The target is a bacterial cold-shock protein: MPTGTVKWFDHAKGYGFIHPDDGSADLFAHFSSIVETTDARPLARDDHVQYEVGPGKKGPQANTISVIG

The starting antibody Fv, numbered sequentially along each chain: VH: EVQLVESGGGLVQPGGSLRLSCAASGFIVRYSYMHWVRQAPGKGLEWVGWINAGADLEDYADSVKGRFTISADTSKNTAYLQMNSLRAEDTAVYYCARTYRQYWYWGQGTLVTVSS VL: DIQMTQSPSSLSASVGDRVTITCRASQDIGDFLAWYQQKPGKAPKLLIYSASILKSGVPSRFSGSGSGTDFTLTISSLQPEDFATYYCQQLLDLQTTFGQGTKVEIK

The two are predicted to dock like this:
């Protein structure tokens, strides 16, 4: 699964961007794409995440986002 | 199955207080975005506020800031809307809702009437 | 705040008519748009999410289109049970906002 680092996340609006580890273009990250589990929380700057990449109307987007460490 | 059940609505005088409850099942309130939305008689839908209790984050519409407080009791899997300094324009059906991916699950609503 | 403007505010139509309702966002919301049907005394019922995806169990006569700022809900052949008020909702921001509603009435 692709991995990256949260570049920024606006807690009031509920979205931000992820910096992919492979150096590809930043991905849009929306709060609705964060996996709801017992360790789920809003993303924070510098979180290391895994996700699925998909197309989005706001550019390439991360889906099924979870924090990995 | 996701369910949301609002309760606590009723008749209250202007300046009074009322607490609404949103009992949830099928998901964990602590790690969810919970919303309150209201609809005055014959009017449209108006967002009131949200809470993410696990993150200790919340926000409110300007029309209710300072008067309404959203909270959660994670042991009961329940969100609350504490309404203080109530005004006639707060008369509405109040819905709770939970964000799930690209859409919401809604409760059935509870009526609050603010009248002399 | 992201403002959502629906048009028209009401319309009259006959069974079998094609009905089109539009919603415009004050800024680019991508496809973070839902459509609801609401009948008196009931909670809003989800029809369309992600601008164009039909919710399971919703009749195929309902469809949604658009992205960015301009969105359309279409009912291809109006049925008696479709007389209701319809709302759009933007879900880009946590401070969600709704269109003012479109009441669809029997002609």
């Amino acid at each position: 699964m692709p991995t990256g680092t949260v570049k920024w996340f606006d807690h009031a609006k509920g979205y931000g961007f992820i910096h992919p580890d492979d150096g590809s273009a930043d991905l849009f990250a929306h709060f609705s794409s964060i996996v709801e589990t017992t360790d789920a929380r809003p993303l924070a700057r510098d979180d290391h995440v895994q996700y699925e990449v998909g197309p989005g109307k706001k550019g390439p987007q991360a889906n099924t986002i979870s924090v990995i460490g | 199955e996701v369910q949301l059940v609002e309760s606590g609505g009723g008749l209250v005088q202007p300046g009074g207080s009322l607490r609404l409850s949103c009992a949830a099942s099928g998901f964990i309130v602590r790690y969810s975005y919970m919303h309150w939305v209201r609809q005055a008689p014959g009017k449209g839908l108006e967002w009131v506020g949200w809470i993410n209790a696990g993150a200790d984050l919340e926000d409110y519409a300007d029309s209710v800031k300072g008067r309404f407080t959203i909270s959660a009791d994670t042991s009961k899997n329940t969100a609350y809307l504490q309404m203080n300094s109530l005004r006639a324009e707060d008369t509405a059906v109040y819905y709770c809702a939970r964000t799930y991916r690209q859409y919401w699950y809604w409760g059935q609503g509870t009526l609050v009437t603010v009248s002399s | 705040d992201i403002q959502m403007t629906q048009s028209p505010s009401s319309l009259s139509a006959s069974v079998g008519d094609r009905v089109t309702i539009t919603c415009r966002a004050s800024q680019d919301i991508g496809d973070f748009l839902a459509w609801y049907q609401q009948k008196p005394g009931k909670a809003p019922k989800l029809l369309i999410y992600s601008a164009s995806i039909l919710k399971s169990g919703v009749p195929s006569r309902f469809s949604g289109s658009g992205s960015g700022t301009d969105f359309t809900l279409t009912i291809s052949s109006l049925q008696p049970e479709d007389f209701a008020t319809y709302y759009c909702q933007q879900l880009l921001d946590l401070q969600t906002t709704f269109g003012q509603g479109t009441k669809v009435e029997i002609k």

All structures and binding changes here were predicted by computer, not measured.

## Variant 1: light-chain L91P + L92F

In CDR-L3, Leu91 and Leu92 both made backbone hydrogen bonds to target His30, and Leu92 lay against target Tyr15 and Lys58. Replacing them was expected to hurt. Both bonds survived and Phe92 traded Lys58 for Phe28, but heavy-chain Tyr31 and Thr99 each lost a contact. Proline's rigidity may have shifted the fit.

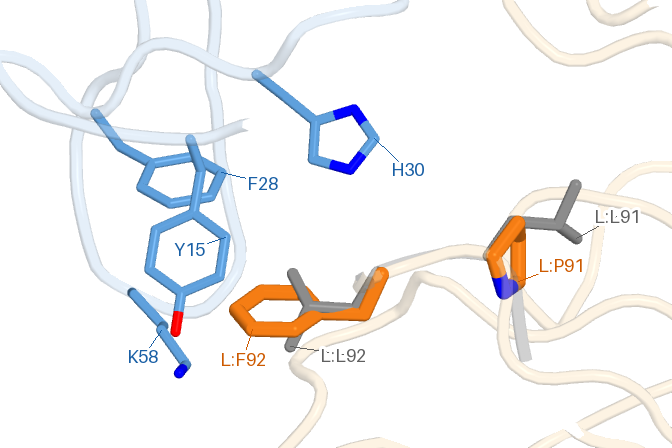
Light-chain L91P + L92F near target Tyr15, Phe28, His30 and Lys58, with old side chains gray, new ones orange and target residues blue. These views use one predicted model apiece and draw its polar contacts as dashes; only those that persist from model to model count as bonds in the text.

## Variant 2: heavy-chain I28T + light-chain L94Y

Ile28 had no lasting contact, while Leu94 nestled against target Lys13, Gly14 and Phe31. This pair was expected to hurt badly. Tyr94 kept those partners, but heavy-chain Tyr33 left Phe31 and hydrogen-bonded to the backbone of target His11. The larger ring may have crowded the site, though neither change was tested alone.

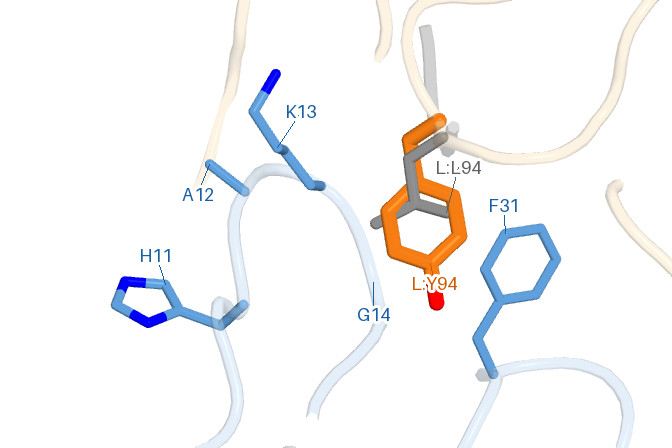
Light-chain L94Y beside target Lys13, Gly14 and Phe31.

## Variant 3: light-chain D93E

Asp93 in CDR-L3 formed a salt bridge with target Lys13. Lengthening it was expected to help, and this became the best design so far. Glu93 rested against Lys13 without the bridge. Its extra methylene may suit lysine's nonpolar stem while preserving the opposite charge.

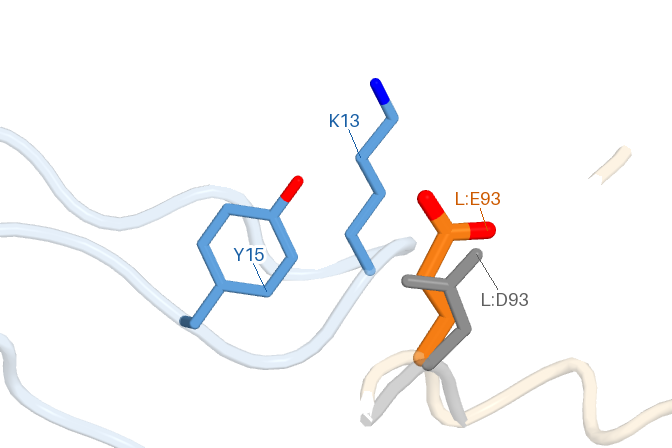
Light-chain D93E beside target Lys13 and Tyr15.

## Variant 4: heavy-chain G54N + A55G

In CDR-H2, Gly54 made no persistent contact and Ala55 touched target Pro42. The changes were expected to help, and both were carried forward. Asn54 hydrogen-bonded to the backbone of target Asp39 and Ala40 and leaned on Arg41, while Gly55 only grazed the surface. Heavy-chain Ser32 also gained a hydrogen bond to target Glu36. An amide suits exposed loop backbone, and glycine may have let it settle there.

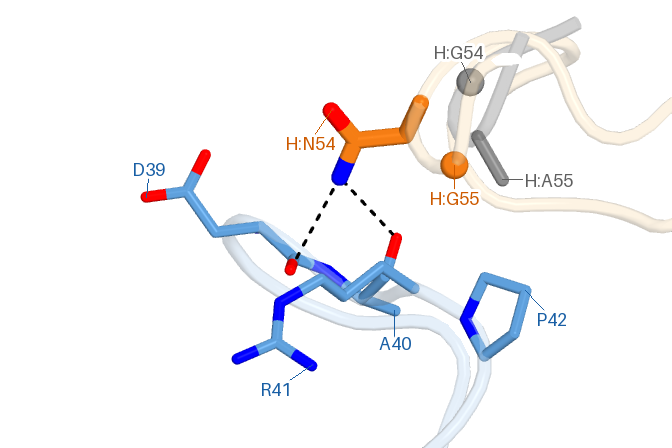
Heavy-chain G54N + A55G along target Asp39, Ala40, Arg41 and Pro42.

## Variant 5: light-chain D31Y

Asp31 in CDR-L1 sat against target Lys57. Compared with the best design so far, tyrosine was expected to hurt. It touched the same lysine, so the cost may lie in removing a negative charge beside a positive one.

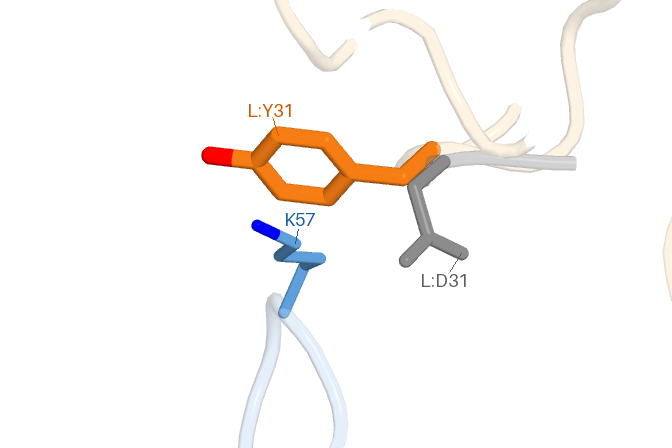
Light-chain D31Y beside target Lys57.

## Variant 6: heavy-chain Y31S + N52F

Tyr31 in CDR-H1 covered target Thr37 through Ala40, and Asn52 touched target Pro42. The pair was expected to make little difference and was not kept. Ser31 hydrogen-bonded to the Thr37 backbone, Phe52 added Arg41, and neighbors engaged Thr38, but Ser32 lost its bond to Glu36. Gains and losses probably canceled.

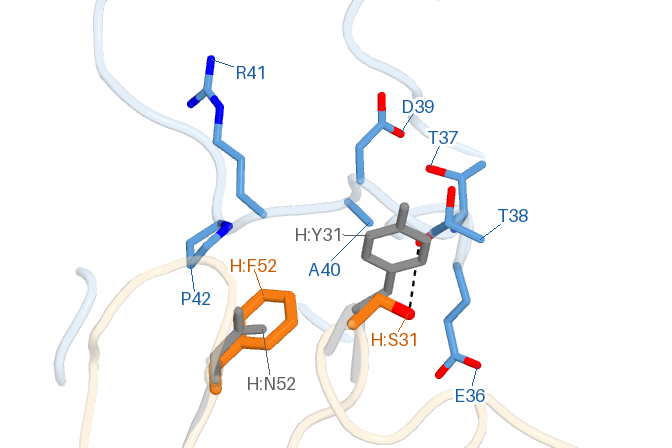
Heavy-chain Y31S + N52F along target Glu36 through Pro42.

## Variant 7: light-chain L92F

Leu92 now touched target Tyr15 and retained its backbone bond to His30. Phenylalanine was expected to leave binding about the same, so leucine stayed. The ring also reached Phe28 and Lys58, without evident benefit. This casts suspicion on proline, or the combination, in variant 1.

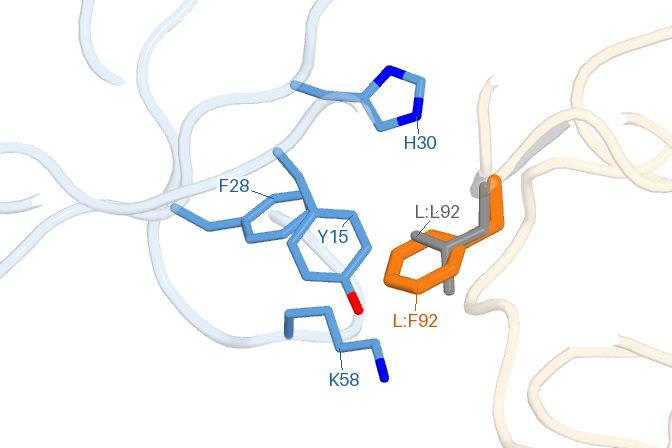
Light-chain L92F among target Tyr15, Phe28, His30 and Lys58.

## Variant 8: heavy-chain N52H + R101K

Asn52 lay against target Pro42, and Arg101 in CDR-H3 made a backbone hydrogen bond to target Ser32. Together the changes were expected to help, giving a new best design so far. His52 contacted both Arg41 and Pro42, whereas Lys101 only brushed Ser32. A compact polar ring may suit this loop, but the credit cannot be divided.

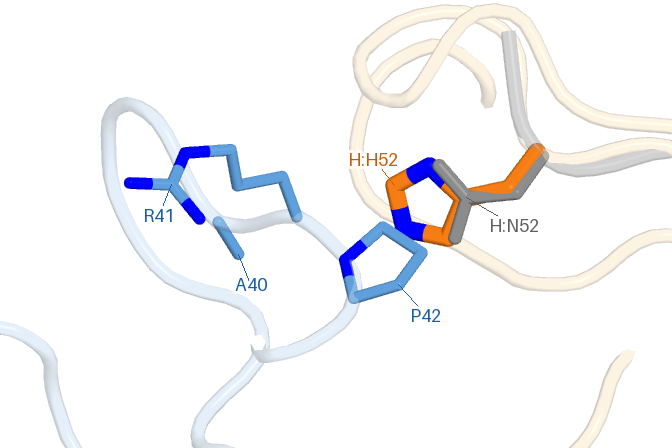
Heavy-chain N52H beside target Ala40, Arg41 and Pro42.

## Variant 9: heavy-chain Y33V + light-chain L91N

Tyr33 spanned target Phe31 and Pro42, and Leu91 bonded to His30 through its backbone. A large drop in binding was expected. Asn91 kept that bond, but Val33 reached only Phe31, and heavy-chain Tyr31, His52 and Asn54 lost contacts with target Asp39 or Arg41. The tyrosine may brace this region, although Asn91 could share the blame.

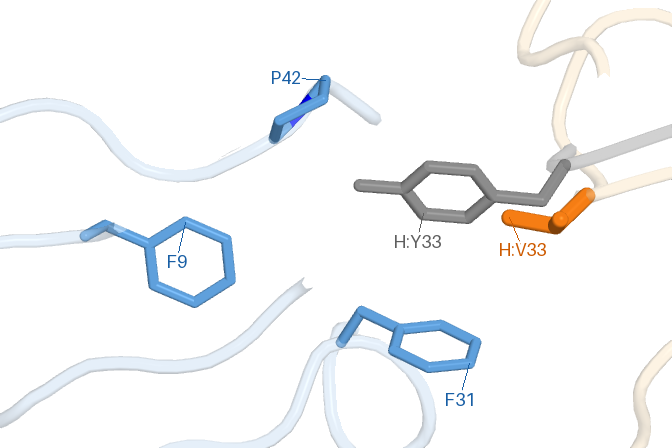
Heavy-chain Y33V near target Phe9, Phe31 and Pro42.

## Variant 10: light-chain F32Y

Phe32 in CDR-L1 packed against target Phe28 and His30. Adding a hydroxyl was expected to be roughly neutral, and it was not adopted. Tyr32 had the same partners, suggesting that the ring does the work.

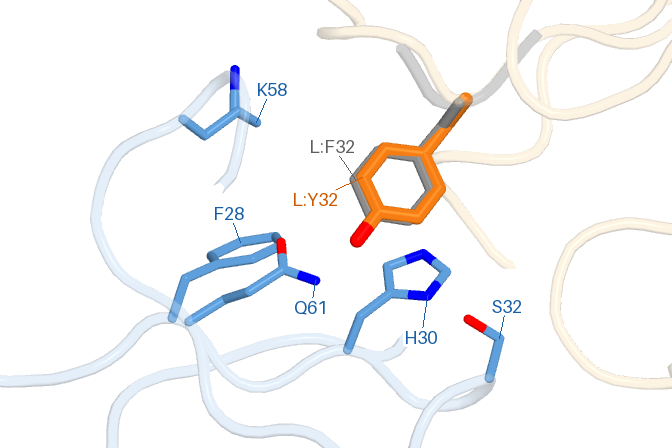
Light-chain F32Y beside target Phe28 and His30.

## Variant 11: light-chain L91Y

Leu91 held target His30 through its backbone alone. Tyrosine was expected to neither help nor hurt, and was set aside. The bond remained, probably because it needs no particular side chain. New heavy-chain contacts with target Val35 and Glu36 brought no apparent gain.

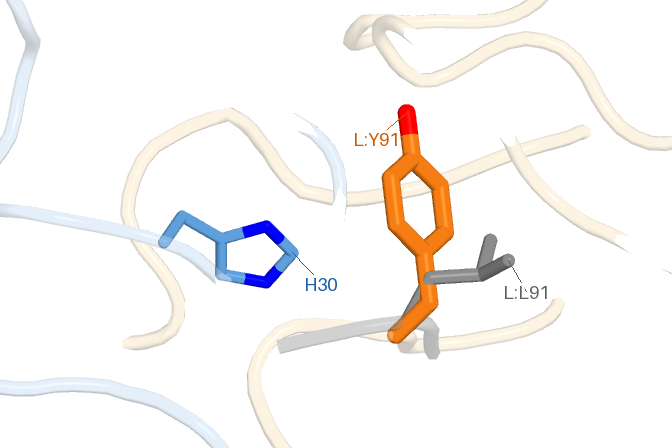
Light-chain L91Y beside target His30.

## Variant 12: light-chain D28N

Asp28 in CDR-L1 made a backbone hydrogen bond to target Lys58. Removing its charge was expected to matter little, so aspartate stayed. Asn28 made the same bond, which suggests the charge is dispensable here.

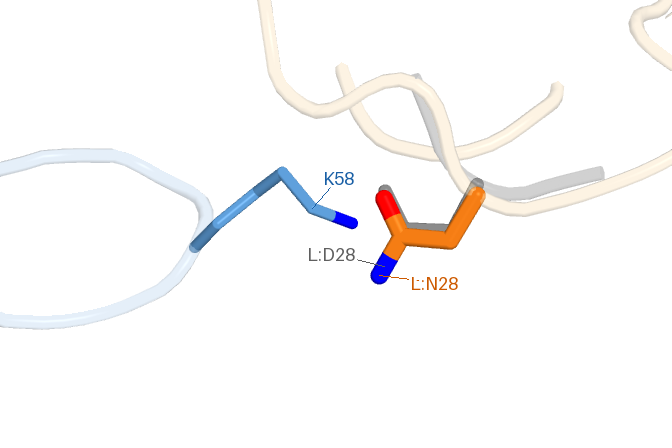
Light-chain D28N beside target Lys58.

## Variant 13: heavy-chain Y31S + light-chain L92F

Tyr31 covered target Thr37 through Ala40, while Leu92 touched target Tyr15 and Phe28. No real change in binding was expected, and neither change was retained. Phe92 matched leucine's contacts. Ser31 again bonded to the Thr37 backbone as neighbors engaged Thr38, perhaps offsetting the missing ring.

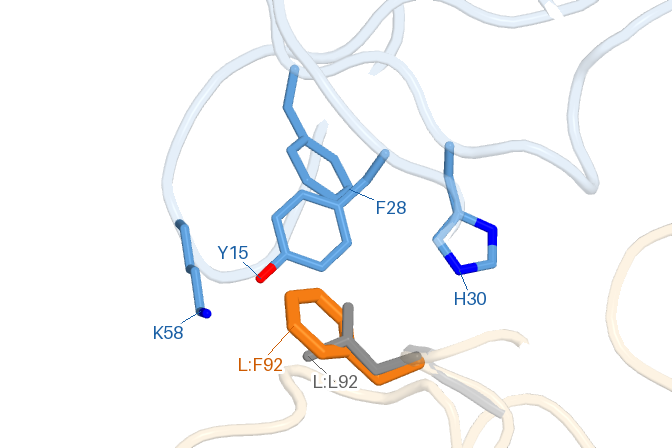
Light-chain L92F among target Tyr15, Phe28, His30 and Lys58.

## Variant 14: heavy-chain D56G + light-chain F32Y

Asp56 in CDR-H2 had no regular partner, and Phe32 rested on target Phe28 and His30. The pair was expected to be neutral and was dropped. Gly56 stayed clear of the target and Tyr32 preserved the ring contacts, so the interface was probably little disturbed.

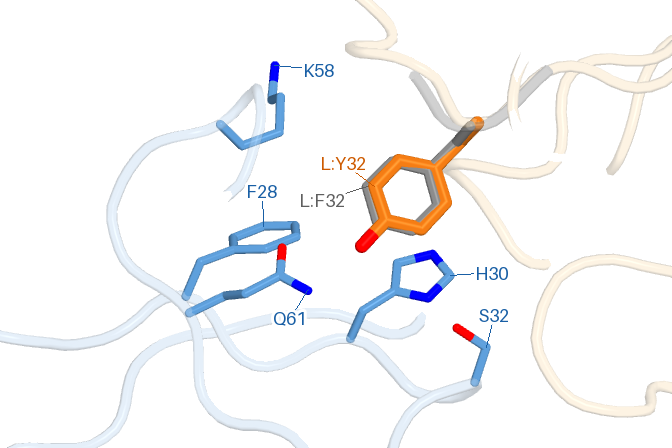
Light-chain F32Y against target Phe28 and His30.

## Variant 15: heavy-chain H52F + light-chain F32Y

His52 touched target Arg41 and Pro42, and Phe32 touched target Phe28 and His30. This combination was expected to hurt. Phe52 added Ala40, but heavy-chain Tyr33 lost Pro42 and Asn54 lost its bond to Asp39. Since F32Y alone was neutral, Phe52 is the likelier cause, perhaps fitting among its neighbors less well than histidine.

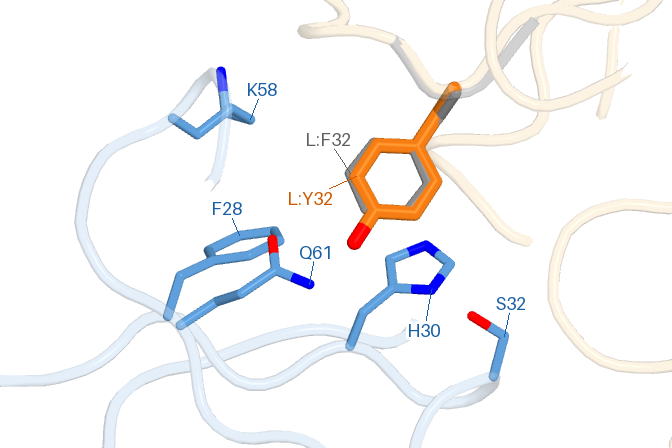
Light-chain F32Y near target Phe28, His30 and Gln61.

## Variant 16: heavy-chain S32H + light-chain F32T

Heavy-chain Ser32 hydrogen-bonded to target Glu36, while light-chain Phe32 lay on target Phe28 and His30. Binding was expected to suffer. The histidine kept the Glu36 bond, but the threonine made no lasting contact. Losing the aromatic packing is the likely reason, although the changes were not separated.

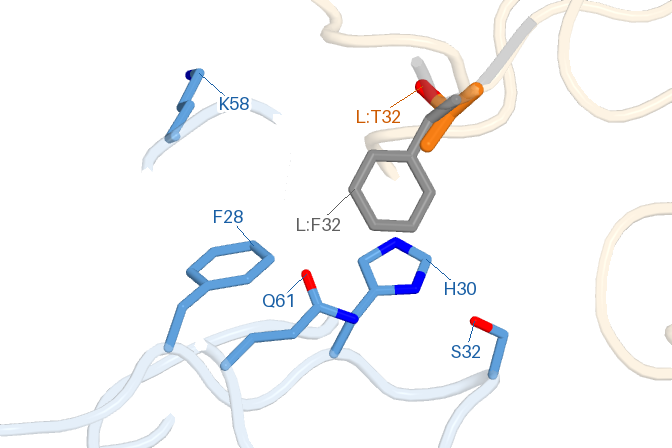
Light-chain F32T near target Phe28 and His30.

## Variant 17: light-chain L91W

Leu91 still contributed only its backbone bond to target His30. Tryptophan was expected to make little difference and was not kept. It retained the bond and also pressed against His30, so this position seems to tolerate bulk without rewarding it.

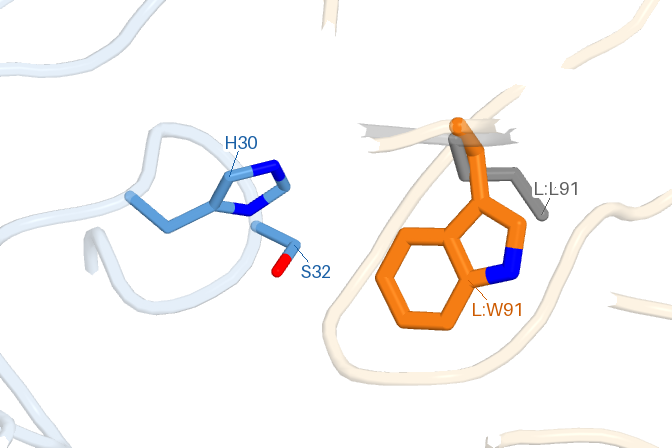
Light-chain L91W beside target His30 and Ser32.

## The final design

The overall best was variant 8, carrying light-chain D93E and heavy-chain N52H + G54N + A55G + R101K. It was expected to bind far better than the start, with a confidently modeled interface.

Its sequence: VH: EVQLVESGGGLVQPGGSLRLSCAASGFIVRYSYMHWVRQAPGKGLEWVGWIHANGDLEDYADSVKGRFTISADTSKNTAYLQMNSLRAEDTAVYYCARTYKQYWYWGQGTLVTVSS VL: DIQMTQSPSSLSASVGDRVTITCRASQDIGDFLAWYQQKPGKAPKLLIYSASILKSGVPSRFSGSGSGTDFTLTISSLQPEDFATYYCQQLLELQTTFGQGTKVEIK

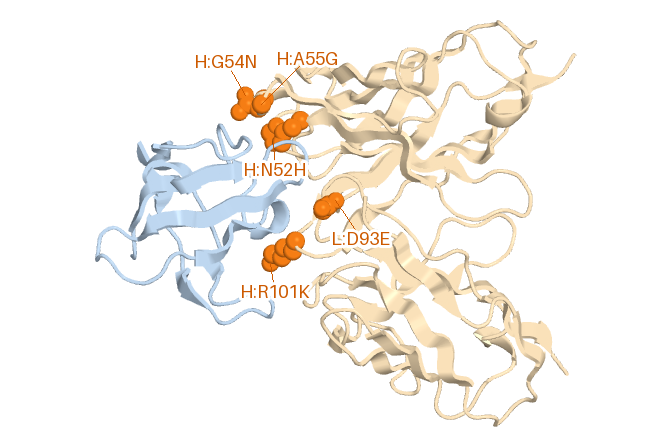
The final complex, with the target pale blue, the binder pale orange and the changed side chains as orange spheres.

## What this target wants

The predictions favor covering the target's aromatic residues with rings and hydrophobic side chains. That means phenylalanine or tyrosine at light-chain 32 against Phe28 and His30, leucine or phenylalanine at light-chain 92 against Tyr15, and light-chain Leu94 and heavy-chain Tyr33 against Phe31. Light-chain 91 and 92 also anchor His30 through their backbones.

Along the target loop from Glu36 to Pro42, the predictions favor polar partners: heavy-chain His52, Asn54 with Gly55 beside it, and Ser32 and Arg98, which pair with Glu36. Acidic residues are favored at light-chain 93, preferably glutamate, and at light-chain 31, facing target Lys13 and Lys57 respectively.

They argue against tyrosine at light-chain 31 and, less certainly because these changes came in pairs, against shrinking heavy-chain 33 or light-chain 32, enlarging light-chain 94, placing proline or asparagine at light-chain 91, or replacing heavy-chain His52 with phenylalanine. Extra contacts alone often brought no predicted gain.